User: How does an antibody grip a surface crowded with negative charge? The target is a YozE SAM-like domain-containing protein from a marine sediment metagenome, and the binder is an antibody Fv.

Target: MRTKYTEDFEMFWKNWPGRYNPDGPARKVGKRDAFEIWKTMDDEDRQDAISVLERVSYIGTKYLPDAHRWLKRRMWEDCLKT

Starting design: VH: QVQLQESGPGLVKPSETLSLTCTVSGGSINSPNRGWGWIRQPPGKGLEWIGSIDDSGSTYYNPSLKSRVTISVDTSKNQFSLKMNSMTAADTAVYYCARQNMPITVGRNVLPLLNFNYWGQGTLVTVSS VL: QSALTQPPSVSGAPGQRVAISCTGSSAVIGADNRVHWYQQLPRTAPKLLIYGKDNRSSGVPDRFSGSQSGTSASLVITGLQPEDEADYFCQSTKDGTGIQVFGTGTKVTVL

A model of the two together, with the target as the first chain:
Amino acid sequence: MRTKYTEDFEMFWKNWPGRYNPDGPARKVGKRDAFEIWKTMDDEDRQDAISVLERVSYIGTKYLPDAHRWLKRRMWEDCLKT
Amino acid sequence: QVQLQESGPGLVKPSETLSLTCTVSGGSINSPNRGWGWIRQPPGKGLEWIGSIDDSGSTYYNPSLKSRVTISVDTSKNQFSLKMNSMTAADTAVYYCARQNMPITVGRNVLPLLNFNYWGQGTLVTVSS
Amino acid sequence: QSALTQPPSVSGAPGQRVAISCTGSSAVIGADNRVHWYQQLPRTAPKLLIYGKDNRSSGVPDRFSGSQSGTSASLVITGLQPEDEADYFCQSTKDGTGIQVFGTGTKVTVL
């Protein structure tokens, strides 16, 4: 049975840069696992996570974890600090 | 967790000015991508948006009310306020303050949003002689 | 007169499915705006249920779902519970204006 993703999560996933892959293009894995975390997040947290995605992409992805771990660890908060 | 609380008089005389304040706690009124709005509900009736102020300080008002409404922010007190001139009996309502999510843009993609995700408990304002 | 129209009331028995429509012009329901849904229990403030057409707000049970297509949006409640008896309002933004519009409201009665 196919998971139905919400519009805000699809926007997050579409703009998630993917994990560094020394052998080729960056990879995105664990979409369902990321969505399970997403569903538990407050609305504000979801929006904050989306809002920093351009910054995550710009800084680079060498040490970037997979999306579900990034969400579980609340790593968007580090990008909001200034 | 963000919380909102309305304060102000419960009774206003006809033709007088209503002044309400919303105190924000558990978060900053200056947070980016956040706006602040006022919504009212006459007893037994539906919700009517009065106006909002966005994170750039721009204000937006219900066209039917805009000639007599002012919304402002006091960042030093973490508060925003509503002033409504020339009150009449038709303005008797419960007044709510609420936090509004502003649109989010990533590249060419936009989430329009503009929903109200946290609400105060509401304060009844009665307009009577 | 509200630019967003809802039926005044709907009803269902516990466990049943009810649907609430929200209709308007293309200026209030279309590609550039999203419909949100609020629940208002008696003598309480409205509470966000669904935002951005199909996203459940934190803590909202899976039996609530939203959709938007054309100039219409829908809130569906499956497995209707007695505590779902409330007023429900849709909300959207008029294109390019920053003007917020609430729907006319729907009373859900659990039989």

Advisor: The site is mostly helical, with many aspartates and glutamates around a few greasy side chains. Covering a carboxylate strips away water, so a binder generally has to supply hydrogen bonds or positive charge in return. All structures and effects described here come from a prediction model and may not reflect real binding.

H: and L: mark the heavy and light chains, target residues have no prefix, and numbering is sequential along each chain.

User: What do the replacements H:R34N and L:S58A do to the strength of the complex?

Advisor: They are predicted to weaken it. H:R34, in CDR-H1, forms salt bridges with E44 and D48, while L:S58, in CDR-L2, hydrogen-bonds to D42. Asparagine lacks the charge and alanine the hydroxyl, so either could matter. The variant has no reliable pose, and the starting design stays.

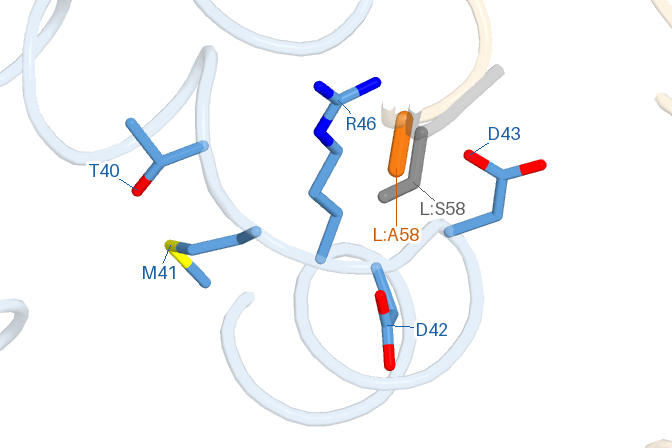
L:S58A near target residues D42, D43 and R46, with the old side chain gray, the new one orange and the target blue. The close-ups each come from a single predicted structure, whose polar contacts are dashed; a bond that most other predictions lack is treated as absent in the text.

User: Is the variant with L:R34Y and L:R56S an improvement over the best design so far?

Advisor: No, it's a predicted step backward. L:R34, in CDR-L1, pairs with E7, and tyrosine cannot replace that salt bridge. L:R56 bonds to R46 through its backbone, which serine retains. That casts suspicion on the tyrosine, though the new arrangement is uncertain.

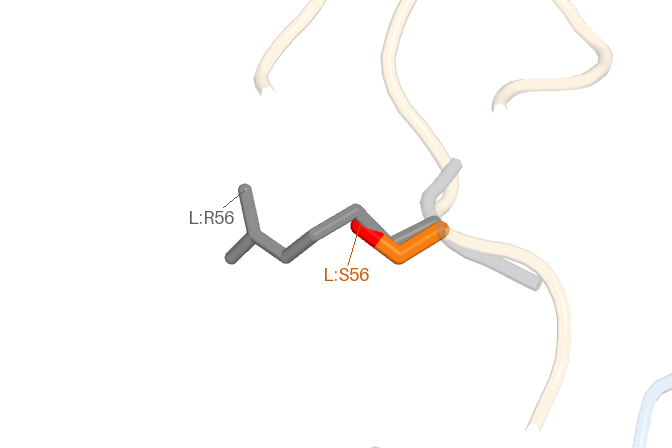
L:R56S, with no target residue near enough to be drawn.

User: Could L:Y51W with L:S57N weaken the interaction?

Advisor: Yes, it likely weakens it greatly. The framework residue L:Y51 hydrogen-bonds to D8 and R46, and L:S57 to D43. Both replacements enlarge the side chain and remove a hydroxyl, which may disrupt closely spaced bonds. No dependable pose emerges.

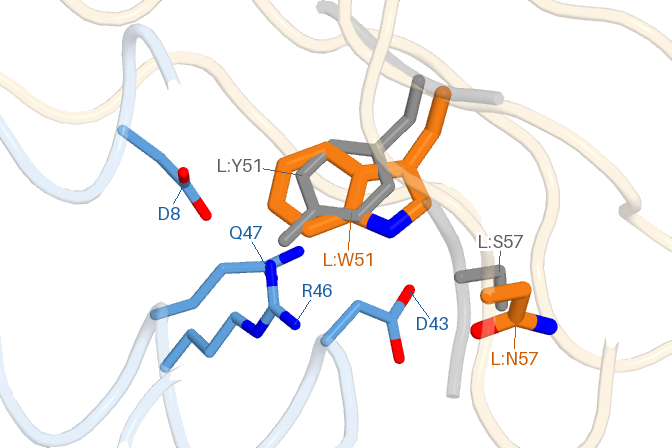
L:Y51W and L:S57N with target residues D8, D43, R46 and Q47.

User: Would H:L113E and L:R34K make the binder better?

Advisor: Probably not; it looks far worse, with no settled binding position. H:L113, in CDR-H3, rests against Q47, and glutamate would bring negative charge to an already acidic surface. Lysine keeps the positive charge of L:R34 but may not reproduce its hold on E7.

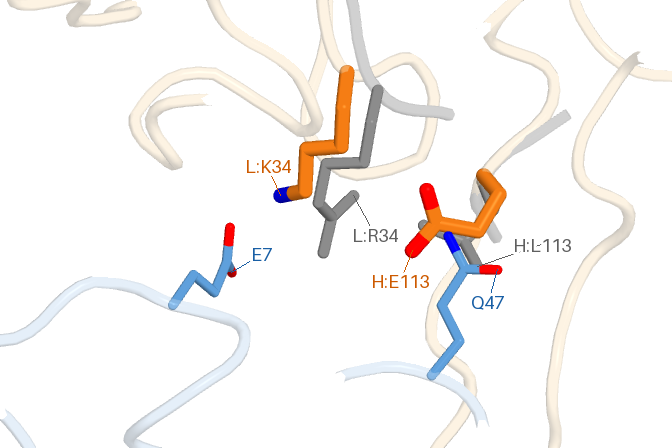
L:R34K and H:L113E with target residues E7 and Q47.

User: What do L:R34Q and L:S57T do to the complex?

Advisor: They are expected to weaken it. Glutamine gives up the salt bridge to E7. Threonine keeps a hydroxyl for D43, but its added methyl could alter the fit. The model cannot place this variant convincingly, so both explanations are inferences.

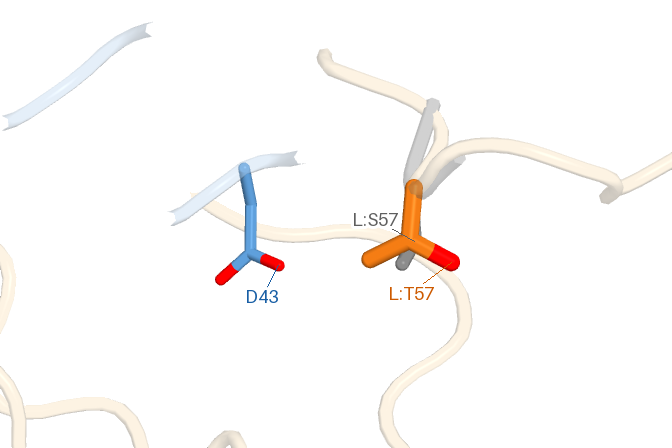
L:S57T beside target residue D43.

User: Is the H:R34E and H:G107R variant an improvement?

Advisor: No, the prediction is a large step backward, without a trustworthy pose. Glutamate at H:34 would turn attraction to E44 and D48 into repulsion. H:G107, in CDR-H3, bonds to E54 through its backbone. Arginine might suit that acid, but any benefit is hidden in this pairing.

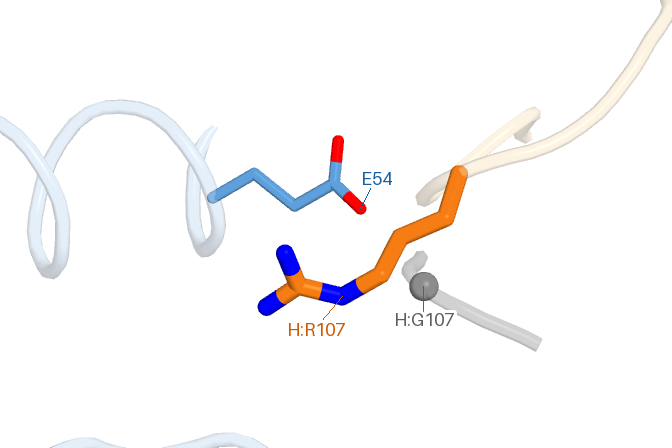
H:G107R near target residue E54, with the variant laid onto the earlier design's pose.

User: Could H:V106Y and L:S57Y weaken the interaction?

Advisor: Yes, a severe weakening is likely. H:V106, in CDR-H3, nestles among M11, N15, I50 and E54, while the small L:S57 reaches D43. An aromatic ring may be too large for either spot, though the docking is too uncertain to show a clash.

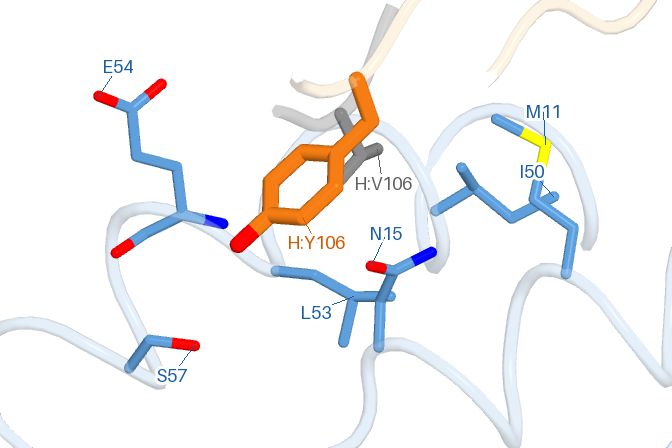
H:V106Y with target residues M11, N15, I50, L53 and E54.

User: Would H:N109L and L:R56K make the binder better?

Advisor: Probably not; it looks worse, and its placement is unclear. H:N109 lies against M11 and hydrogen-bonds to N15. Leucine could suit the methionine but cannot make that bond. Lysine preserves the charge and backbone of L:R56, so the leucine seems the likelier cause.

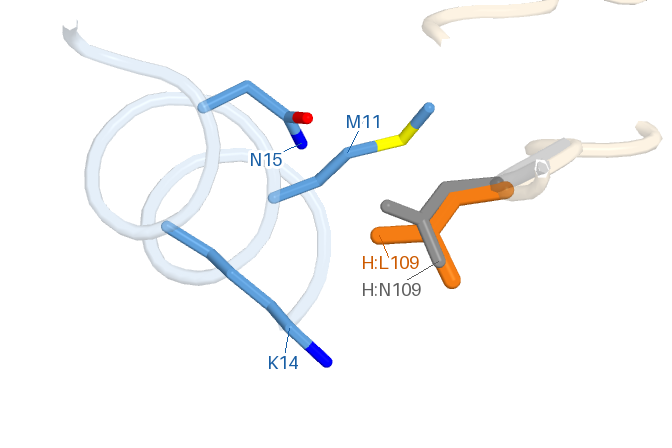
H:N109L with target residues M11, K14 and N15.

User: What do H:V106W and H:N109V do to the strength of the complex?

Advisor: They are predicted to weaken it sharply. Tryptophan may overfill the space beside M11 and I50, while valine at H:109 forfeits the hydrogen bond to N15. With no reliable pose, their effects cannot be separated.

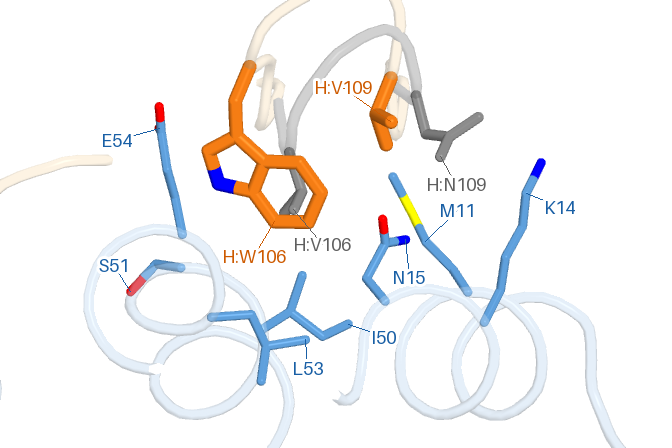
H:V106W and H:N109V with target residues including M11, N15, I50 and E54.

User: Is the H:N101Q and H:G107N variant an improvement?

Advisor: Yes, a predicted improvement, and it becomes the best design so far. H:N107 keeps the backbone bond to E54, now rests against that residue, and adds a hydrogen bond to N15. H:Q101, also in CDR-H3, still touches Q47 but loses its hydrogen bond there. The new contacts at H:107 plausibly explain the gain, although both replacements arrive together and both carry forward.

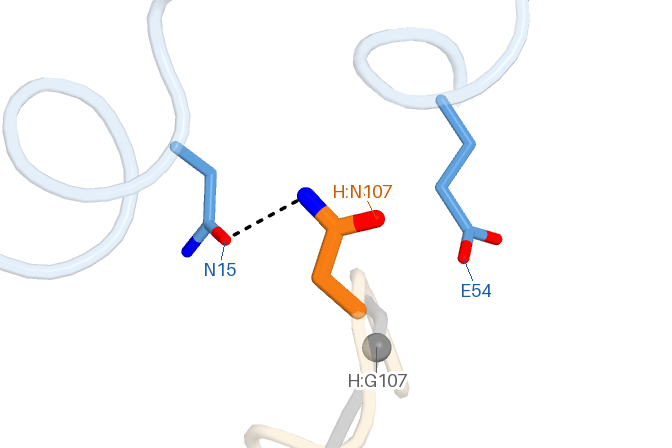
H:G107N with target residues N15 and E54.

User: Could H:Y118P and L:G52W weaken the interaction?

Advisor: Yes, they likely weaken it. H:Y118, at the end of CDR-H3, leans on E44, whereas proline makes no lasting contact. L:G52 only grazes E7. Tryptophan covers and hydrogen-bonds to it, but L:R34 loses its packing there, so the ring may be gaining contact at a neighbor's expense.

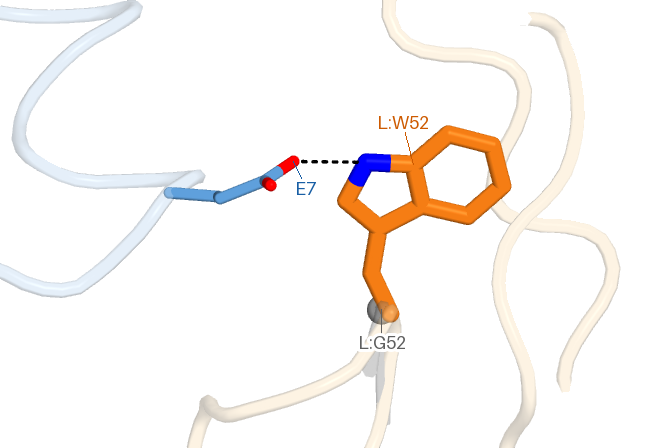
L:G52W beside target residue E7.

User: Would H:Y118L and L:S57E make the binder better?

Advisor: Probably not; it looks much worse. Leucine also loses the contact with E44. L:E57 bonds to the backbone of D43 but puts its charge close to D42, D43 and E44, where repulsion is likely. L:S58 trades its backbone bond to D43 for a bond to the backbone of T40. H:N117 picks up D43, apparently without making up the loss.

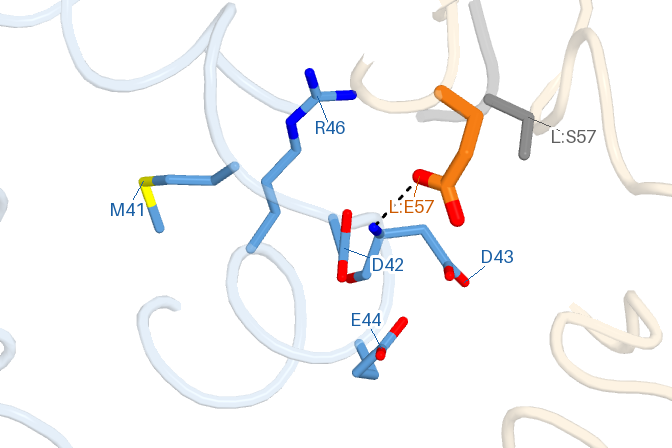
L:S57E with target residues D42, D43, E44 and R46.

User: What do H:R99S and L:D54I do to the complex?

Advisor: They are expected to weaken it greatly, leaving its geometry unresolved. Serine removes the salt bridge from H:R99, in CDR-H3, to E44. L:D54 touches T6 and hydrogen-bonds to the backbone of E7, which isoleucine's side chain cannot do. Either loss could be responsible.

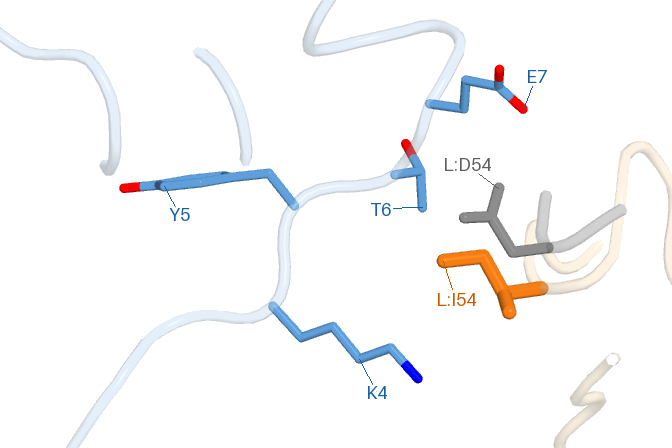
L:D54I with target residues K4, Y5, T6 and E7.

User: Is the H:V106P and L:R34Y variant an improvement?

Advisor: No, it's a major step backward in the prediction, with no convincing pose. H:V106 sits against N15 and I50 in the best design so far, and proline could reshape that stretch of loop. Tyrosine again sacrifices the salt bridge to E7.

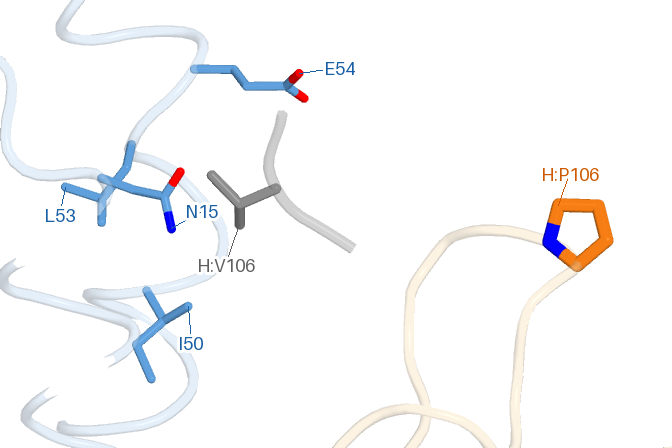
H:V106P near target residues N15, I50, L53 and E54, with the variant laid onto the earlier design's pose.

User: Could H:L111N and L:S57A weaken the interaction?

Advisor: Yes, probably by a lot. H:L111, in CDR-H3, lies across E7 and D8, and asparagine offers less nonpolar surface. Alanine removes the hydroxyl that serves D43, so bulk is perhaps not the only concern at L:57. The variant's placement remains doubtful.

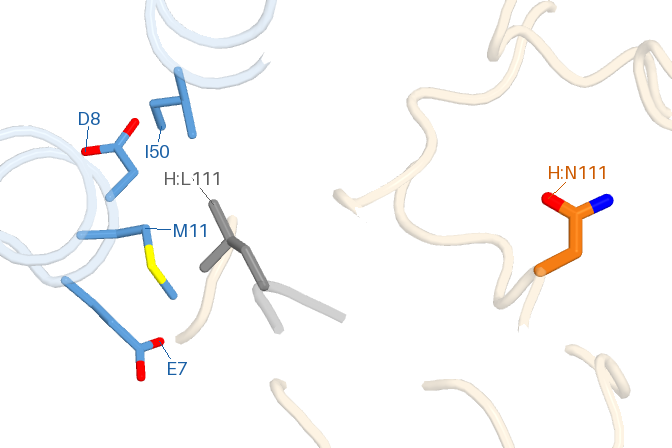
H:L111N near target residues E7, D8, M11 and I50, with the variant laid onto the earlier design's pose.

User: Would L:D54N and L:N55S make the binder better?

Advisor: Probably, yes, and this becomes the best design so far. L:N54 keeps the contact with T6 and the bond to the backbone of E7, while shedding a negative charge that lay near E7 in the starting design. L:S55 hydrogen-bonds to D8 itself, where asparagine bonded to T6 and the D8 backbone. L:S58 loses some packing on D42. Reduced repulsion is a plausible explanation, but neither replacement is tested alone.

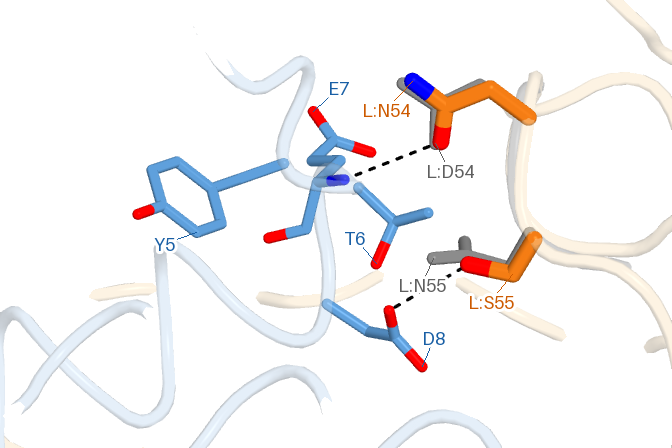
L:D54N and L:N55S with target residues Y5, T6, E7 and D8.

User: What do H:I104V and L:G52R do to the strength of the complex?

Advisor: They are predicted to weaken it considerably. In CDR-H3, the shorter H:V104 keeps I50 and S51 but no longer reaches Q47. L:R52 gains a salt bridge to E7 and H:Q101 a bond to the D43 backbone, while H:L111 loses touch with E7. Crowding around E7 may contribute, but the contacts do not fully explain so large a drop.

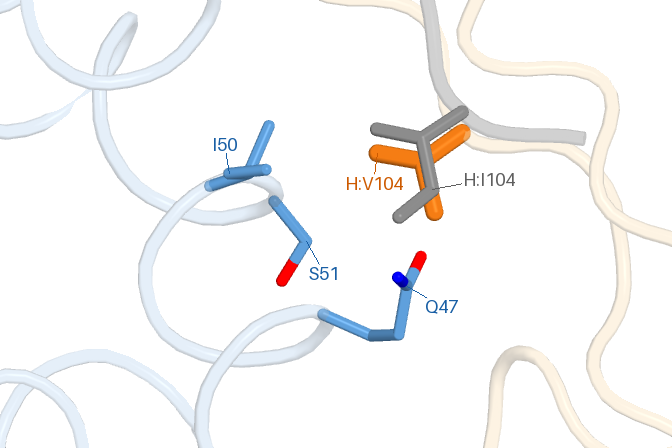
H:I104V with target residues Q47, I50 and S51.

User: Which design comes out best overall?

Advisor: The one carrying H:N101Q, H:G107N, L:D54N and L:N55S. It is predicted to bind far better than the start, with moderate confidence in the interface. In this complex, H:Q101 hydrogen-bonds to both E44 and Q47.

Final design: VH: QVQLQESGPGLVKPSETLSLTCTVSGGSINSPNRGWGWIRQPPGKGLEWIGSIDDSGSTYYNPSLKSRVTISVDTSKNQFSLKMNSMTAADTAVYYCARQQMPITVNRNVLPLLNFNYWGQGTLVTVSS VL: QSALTQPPSVSGAPGQRVAISCTGSSAVIGADNRVHWYQQLPRTAPKLLIYGKNSRSSGVPDRFSGSQSGTSASLVITGLQPEDEADYFCQSTKDGTGIQVFGTGTKVTVL

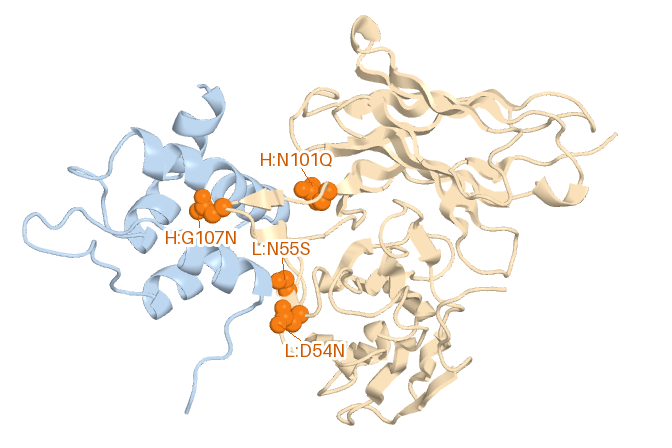
The whole final complex, with the target pale blue, the binder pale orange and side chains that differ from the start as orange spheres.

User: So what does this target want from a binder?

Advisor: The predictions favor positive charge at specific places: H:R34 facing E44 and D48, H:R99 facing E44, and L:R34 and L:K53 facing E7. Around these, they favor neutral hydrogen-bonding groups: L:Y51, L:N54 and L:S55 near E7 and D8, L:S57 and L:S58 at D43 and D42, H:Q101 at Q47, and H:N107 and H:N109 at N15. The aliphatic H:I104, H:V106, H:L111 and H:L113 supply packing across M11, Q47, I50 and their neighbors, while H:Y118 rests on E44.

They disfavor new acids near the target's carboxylates, lost salt bridges or hydroxyls, and bulky side chains at H:106, L:52 and L:57. Even an added salt bridge does not guarantee a better design. Because every round pairs replacements, these preferences for individual positions remain inferences.